Interviewer: How does a binder grip a patch of small nonpolar side chains bordered by charges? That is the problem at this site on a DUF3574 domain-containing protein from Asaia.

The target sequence: MPTSGCMAQNILTNSREMLSITLAFGLTEPGGRAITASEWSDFLAREVTPRFPAGLSVVEAQGQWQDEPGGPVTHEPARLVWILTPRAVTLAPALAAIRDAYRKRFNQQSVGAFIHSGCASF

The starting minibinder, 68 residues long: SDDLFEKLFSIMYFVAKELEERLGGNISEETEKRIEEFHQTMYDHLENGEDEGAIETLEELIKFVYEQ

Structure prediction before any mutation:
């Protein structure tokens, strides 16, 4: 089957389809302990960078949420890791390994993951 | 078990990487879907605490990849 082009090639010339992957990591453990900058940097270097050596971006963020409707709003510092990459059979196991390693190391319930395809030009 | 999850998916990563390096961009849609099925099957086993099933799934994936 032919590979379809990305939807916006008429706007972004010389583009090709790539995946935009965003991983969201909370920096607070259950019970309130802050995950330190040193711990974050170590995790990134050990688990994320080796699987995405071509490049990634890290964005500092603040999350907020409520456990219950009408309840208090909880605020938590977070890190977003943004990866732009072609499709590859390595992606699913890489993301699973990264997300599980973070959940286990820092006692997290989840690591957010968002993927969409789009047109990318360099 | 919890100890197995990261380890088995790390192994799957290296198996998938070896296939990509060997075949380059010549991995068929059918092969990609089969690999996705192996990933989901192993994930389901691990989430259900079925460690032996997860290991068997990985062994089958390795065999499948070797035959490609």
């Amino acid at each position: 089957m032919p590979t379809s082009g990305c939807m916006a090639q008429n706007i972004l010339t010389n583009s090709r389809e790539m995946l935009s992957i965003t991983l969201a990591f909370g920096l607070t453990e259950p019970g309130g302990r802050a995950i330190t900058a040193s711990e974050w940097s170590d995790f990134l270097a050990r688990e994320v960078t080796p699987r995405f050596p071509a490049g990634l971006s890290v964005v500092e963020a603040q999350g907020q949420w409520q456990d219950e409707p009408g309840g208090p709003v909880t605020h938590e510092p977070a890190r977003l890791v943004w990866i732009l990459t072609p499709r590859a059979v390595t992606l699913a196991p890489a993301l699973a390994a990264i997300r599980d390693a973070y959940r286990k190391r820092f006692n997290q319930q989840s690591v957010g993951a968002f993927i969409h395809s789009g047109c990318a030009s360099f | 078990s919890d100890d197995l999850f990261e380890k088995l998916f790390s192994i799957m990563y290296f198996v998938a990487k070896e296939l990509e390096e060997r075949l380059g961009g010549n991995i068929s849609e059918e092969t990609e879907k089969r690999i996705e099925e192996f990933h989901q099957t192993m994930y389901d086993h691990l989430e259900n605490g079925e460690d032996e099933g997860a290991i068997e799934t990985l062994e089958e994936l390795i065999k499948f990849v070797y035959e490609q």

Designer: Alanine, proline and valine offer little surface to bury, and charged groups need partners if they lose their water. All structures and binding outcomes here are computed, and none has been measured.

Interviewer: Call the best design so far the parent. Any binding penalty from Phe9Tyr+His39Phe?

Designer: These binder positions lie in helices 1 and 2 respectively, with unknown contacts because the starting design has no reliable placement. Yes, a penalty is predicted. The variant is equally unplaced, so no contact explains it.

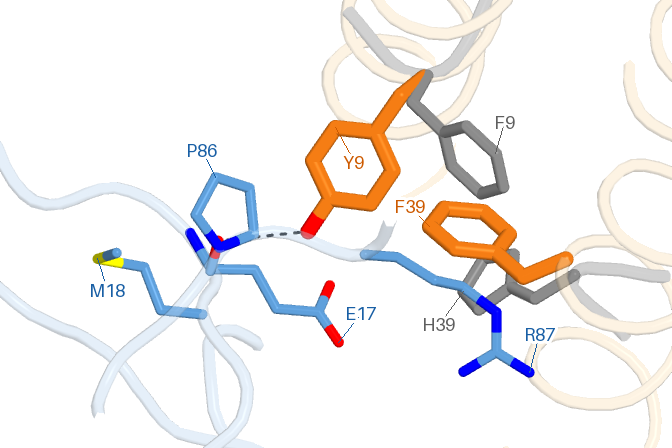
Phe9Tyr+His39Phe near target Glu17, Met18, Pro86 and Arg87, with the old binder overlaid on the new pose, old side chains gray, new ones orange and target residues blue. Dashes in these pictures mark polar contacts in a single prediction; the text follows the consensus of the predictions, so the two can differ.

Interviewer: In what direction, if any, would Phe9Tyr+Glu32Gln+Ile35Val move binding?

Designer: Again, the old contacts are unknown. Predicted binding moves upward, and this becomes the parent. Tyr9 rests on target Pro93 and Ala96. From helix 2, Val35 meets target Val89, while Gln32 lies along target Arg87, Ala88 and Val89, hydrogen-bonding to the backbone of the last two. All three mutations make contacts, so none earns sole credit.

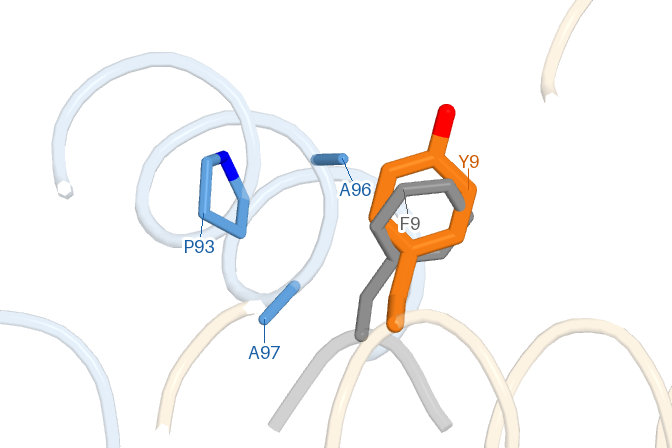
Phe9Tyr with target Pro93, Ala96 and Ala97.

Interviewer: Is Ala16Ser favourable or unfavourable?

Designer: Ala16, in helix 1, touches target Val89 and Thr90. The change looks neutral in the prediction, so the parent stays. Serine keeps both contacts and hydrogen-bonds to the Val89 backbone, perhaps only repaying the cost of removing water from its hydroxyl.

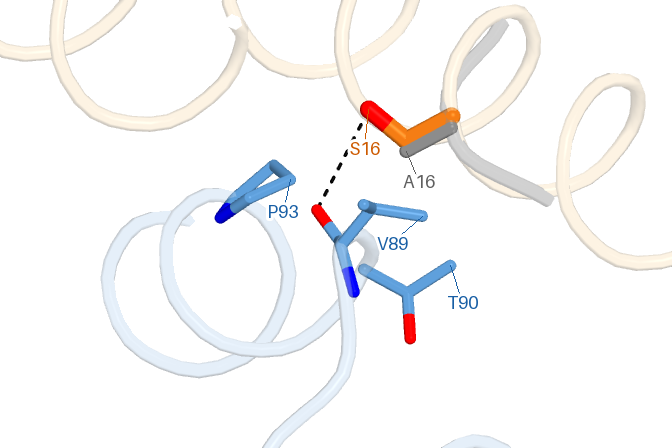
Ala16Ser with target Val89, Thr90 and Pro93.

Interviewer: Would Leu19Tyr be preferred over the parent?

Designer: Leu19, in helix 1, leans on target Val89. No, the parent is predicted to bind better. The variant has no dependable pose; the larger ring may fit poorly against that target loop.

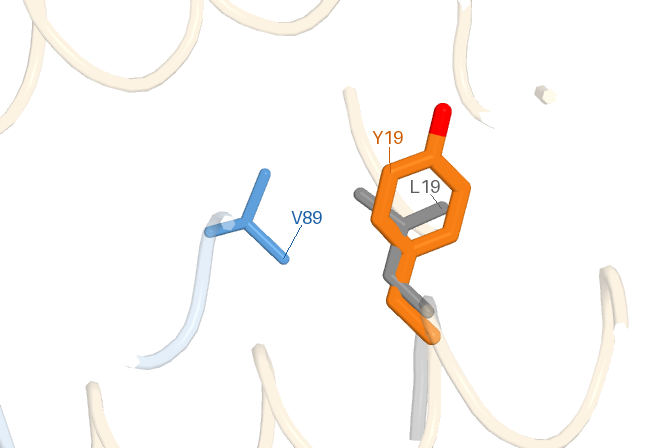
Leu19Tyr with target Val89.

Interviewer: Any penalty from Asp2Tyr+Ala16Trp+Glu36Gln?

Designer: Asp2, early in helix 1, touches target Lys104 and hydrogen-bonds to it through its own backbone. Ala16 meets target Val89 and Thr90, and Glu36 in helix 2 forms a salt bridge with target Arg87. Yes, the computed penalty is large, and the placement becomes uncertain. Tryptophan crowding or the lost charge pair could contribute, but the effects cannot be separated.

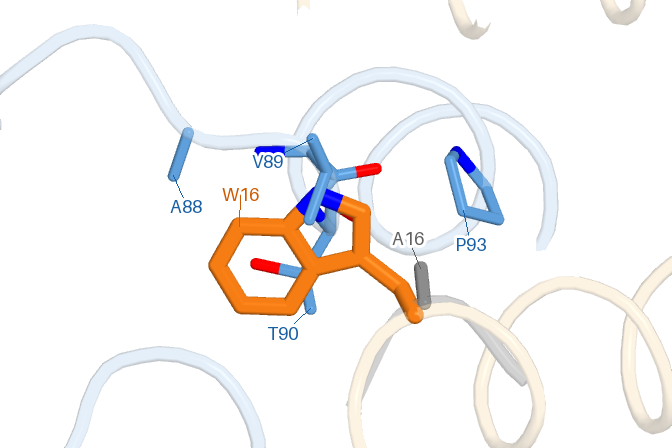
Ala16Trp, overlaid on the parent's pose, with target Ala88, Val89, Thr90 and Pro93.

Interviewer: Which way would Ala16Leu move binding?

Designer: It replaces the same alanine beside target Val89 and Thr90. Predicted binding stays put, and alanine remains. Leucine additionally reaches target Pro93, but binder Tyr13 loses that proline and binder Lys17 loses target Thr90. These and other shifts may cancel out.

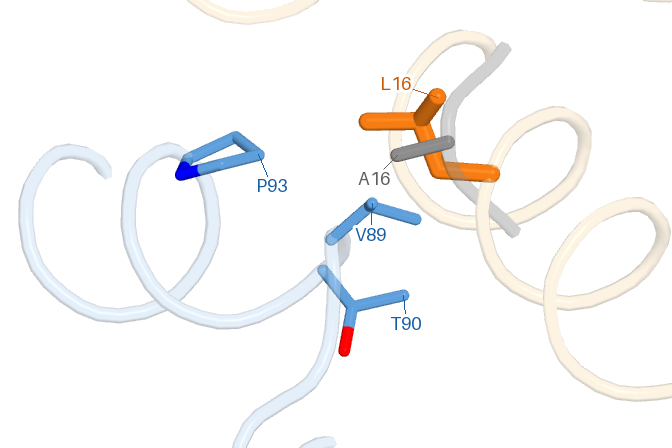
Ala16Leu with target Val89, Thr90 and Pro93.

Interviewer: Is Phe5Ser+Glu6Ser favourable or unfavourable?

Designer: In helix 1, Phe5 lies against target Asp100, and Glu6 pairs with target Lys104. The prediction is favourable, and both serines are carried forward. Each hydrogen-bonds to both target residues, so small polar groups may suit this charged edge. Binder Tyr9 also shifts from target Pro93 toward Ala97 and Asp100, while binder Gln32 loses its hydrogen bonds to the loop.

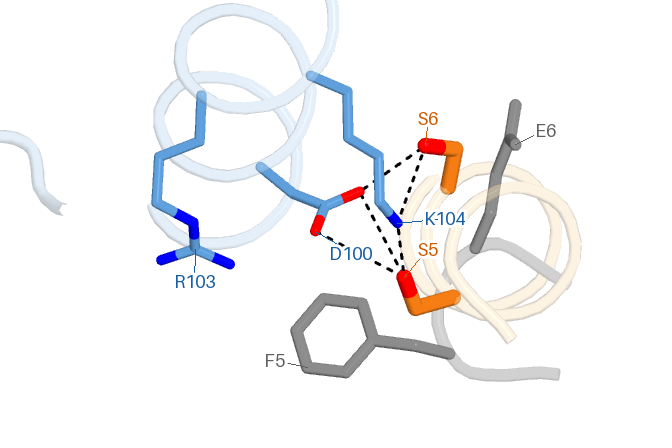
Phe5Ser+Glu6Ser with target Asp100, Arg103 and Lys104.

Interviewer: Would Met12Arg+Ile27Val be preferred over the parent?

Designer: Met12 in helix 1 covers target Pro93, and Ile27 in the binder's loop touches target Val89. No, the parent is expected to bind far better. No trustworthy pose emerges. Burying a charge near the proline could be costly, as could shortening the loop side chain.

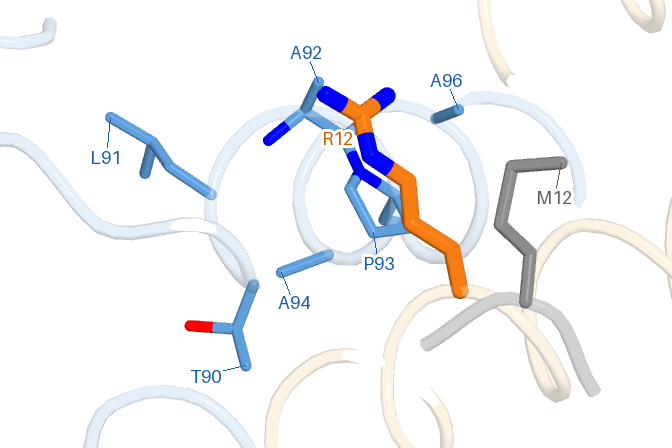
Met12Arg, overlaid on the parent's pose, with target Thr90, Ala92, Pro93 and Ala96.

Interviewer: Does Asp2Trp+Ser10Gln+Lys17Ser carry a penalty?

Designer: Along helix 1, Asp2 holds target Lys104, Ser10 grazes target Arg51, and Lys17 rests on target Thr90. Yes, a large one is predicted. With no reliable pose, the cause is unclear, though contacts at both ends of the helix may be disturbed.

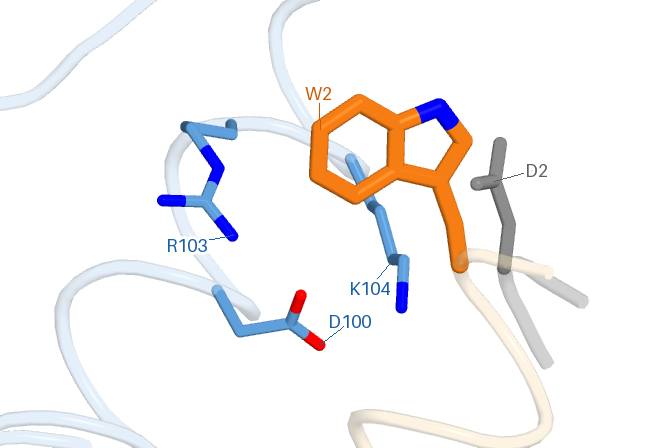
Asp2Trp, overlaid on the parent's pose, with target Asp100, Arg103 and Lys104.

Interviewer: In what direction would Ser5Phe+Tyr9Phe move binding?

Designer: Ser5 hydrogen-bonds to target Asp100 and Lys104, and Tyr9 covers target Ala96, Ala97 and Asp100. Modelled binding moves downward. Phe5 merely touches Asp100, Phe9 keeps only Ala96, and binder Ser6 loses its bond to Lys104. Losing those polar contacts is a plausible cause.

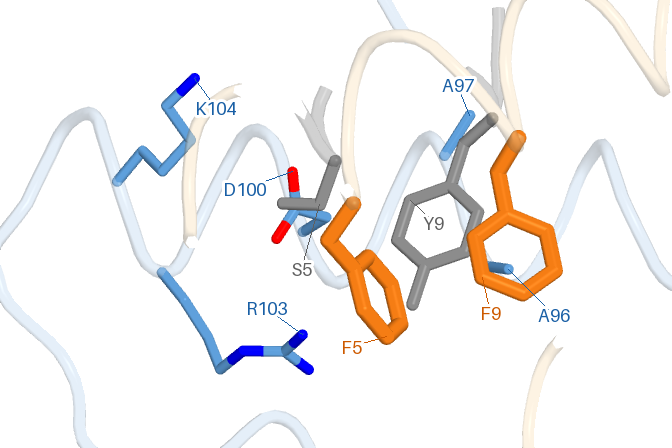
Ser5Phe+Tyr9Phe with target Ala96, Ala97, Asp100 and Lys104.

Interviewer: Is His39Phe alone favourable or unfavourable?

Designer: His39 now sits against target Ala92 and Pro93. The prediction is strongly favourable, and the mutation joins the parent. Phenylalanine keeps both contacts and adds target Ala96; a larger, nonpolar ring probably matches this surface better. It also appeared in the first design, which fared worse, so its benefit may depend on the surrounding interface.

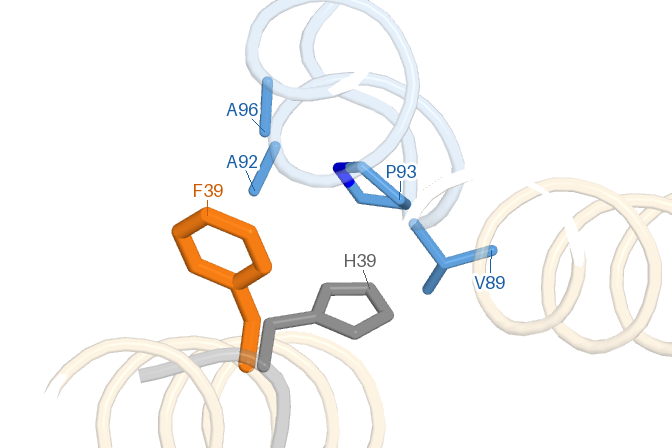
His39Phe with target Val89, Ala92, Pro93 and Ala96.

Interviewer: Would Tyr9Ser be preferred over this parent?

Designer: Tyr9 spans target Ala96, Ala97 and Asp100. No, the parent's predicted binding is far better. Serine still touches both alanines and hydrogen-bonds to Asp100, but probably buries much less surface. Binder Asp2 and Ser5 also lose their bonds to target Lys104, and new polar contacts elsewhere apparently cannot compensate.

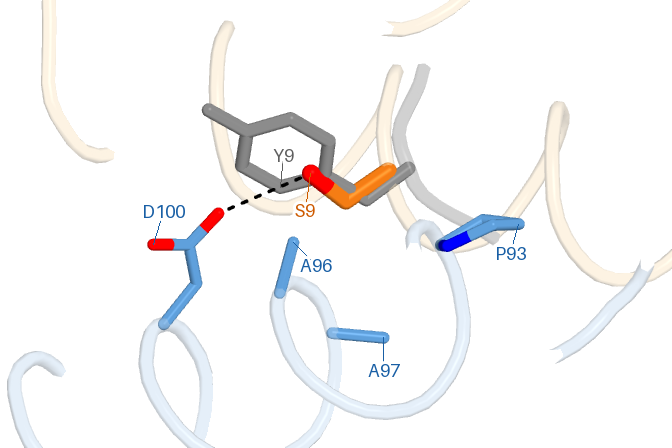
Tyr9Ser with target Pro93, Ala96, Ala97 and Asp100.

Interviewer: Any penalty from Met12Ala?

Designer: Met12 lies against target Pro93. There is no predicted penalty; it's a bonus, and alanine is kept. It only brushes the proline, so the contacts don't explain the gain. Removing a long side chain might let its neighbours settle more comfortably.

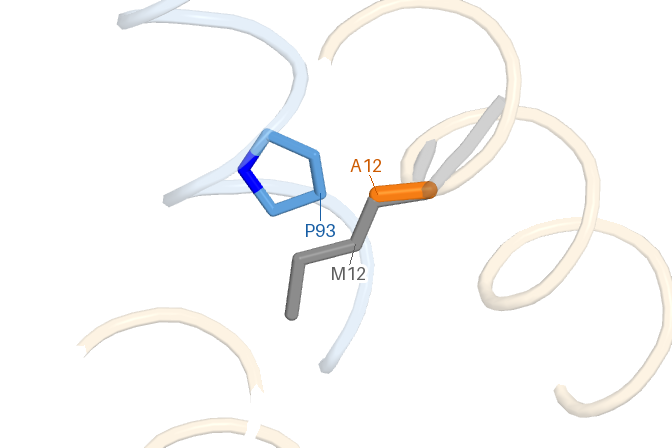
Met12Ala with target Pro93.

Interviewer: Which way would Ser5Arg+Leu46Ala move binding?

Designer: Ser5 bonds to target Asp100 and Lys104, while Leu46 in helix 2 has no consistent target contact. Computed binding stays about level, and the parent stands. Arg5 forms a salt bridge with Asp100 but approaches the positive target Arg103, so attraction and repulsion may offset each other.

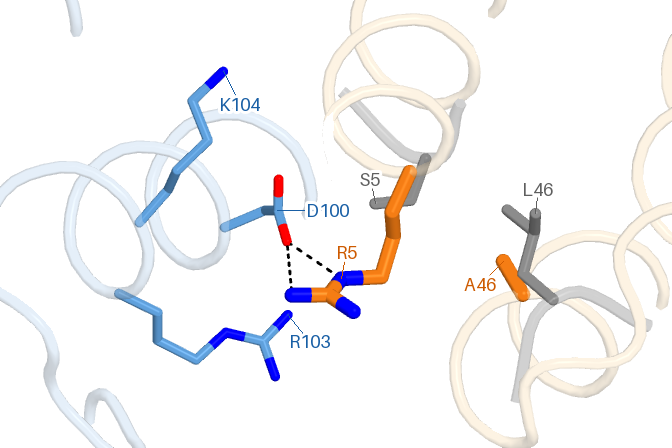
Ser5Arg+Leu46Ala with target Asp100, Arg103 and Lys104.

Interviewer: Is Ser10Asp+Gln32Tyr favourable or unfavourable?

Designer: Ser10 just reaches target Arg51, and Gln32 rests on target Arg87 and Val89. It is predicted to be unfavourable. Asp10 gains a salt bridge with Arg51 and Tyr32 adds target Ala88, so the contacts leave the loss unexplained. Dehydrating the charges or accommodating the ring may cost more than it returns.

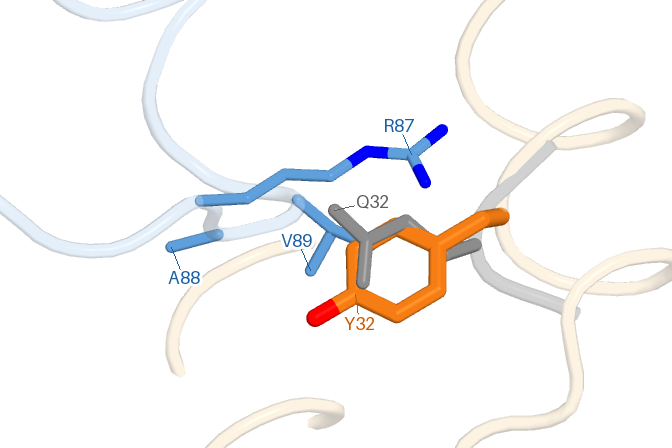
Gln32Tyr with target Arg87, Ala88 and Val89.

Interviewer: Would Tyr9Phe alone be preferred?

Designer: Tyr9 still covers target Ala96, Ala97 and Asp100. No, neither is predicted to bind better, so tyrosine stays. Phenylalanine keeps those contacts, suggesting the ring matters more than the hydroxyl. That points to Ser5Phe as the trouble in Ser5Phe+Tyr9Phe, although the parent has since changed.

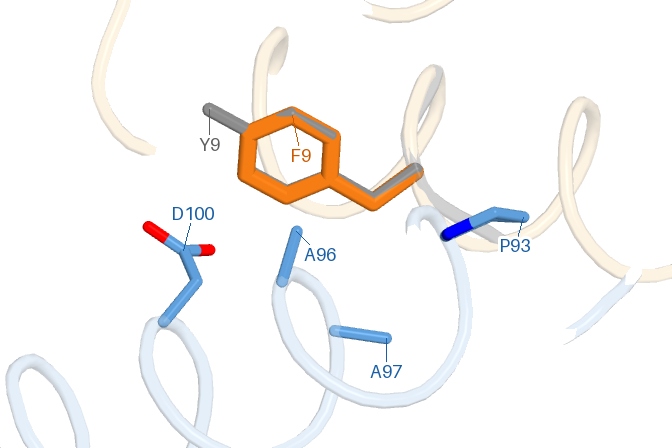
Tyr9Phe with target Pro93, Ala96, Ala97 and Asp100.

Interviewer: Any penalty from Gln32Met?

Designer: Gln32 touches target Arg87 and Val89. None is predicted, and no bonus either, so glutamine remains. Methionine adds target Ala88, and binder Glu29 pairs with target Arg87. A flexible chain along this loop may be enough, with or without the amide.

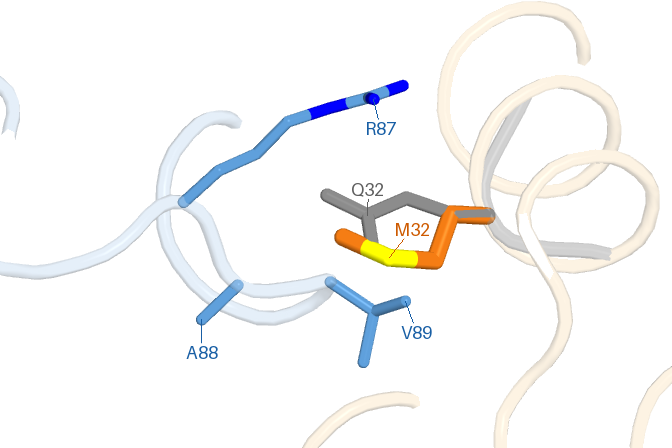
Gln32Met with target Arg87, Ala88 and Val89.

Interviewer: Which design comes out best overall?

Designer: The one carrying Phe5Ser+Glu6Ser+Phe9Tyr+Met12Ala+Glu32Gln+Ile35Val+His39Phe. It has a confidently modelled interface and is predicted to bind far better than the start.

Its sequence: SDDLSSKLYSIAYFVAKELEERLGGNISEETQKRVEEFFQTMYDHLENGEDEGAIETLEELIKFVYEQ

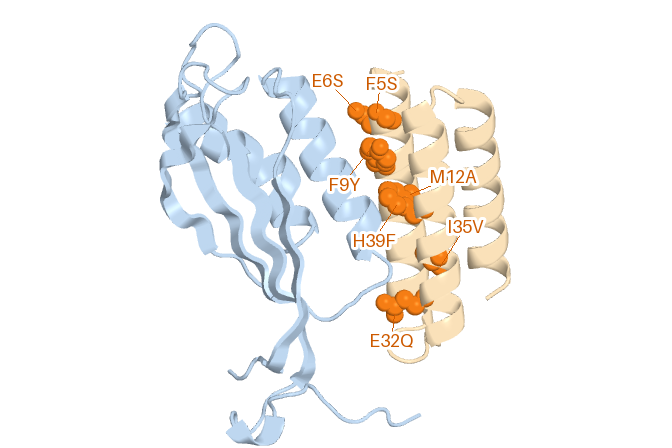
The final complex, with the target pale blue, the binder pale orange and side chains that differ from the start as orange spheres.

Interviewer: What does this target want from a binder?

Designer: The predictions favour aromatic rings at binder positions 9 and 39 over the target's alanine-rich helix: tyrosine or phenylalanine at 9, and phenylalanine at 39. They favour a small residue at 12, and polar ones such as serine at 5 and 6, facing target Asp100 and Lys104. Binder Ala16, Ile27, Gln32 and Val35 surround target Val89. Binder Asp2, Tyr13, Lys17 and Glu36 complete the interface, though none is changed in isolation.

They argue against trading the ring at 9 for serine or placing tyrosine at 19. Arginine at 12, phenylalanine at 5 and large rings at 2 or 16 are also suspect, but only on evidence from combined mutations. An added hydrogen bond or salt bridge does not reliably improve predicted binding here; fitting the nonpolar patch appears to matter more.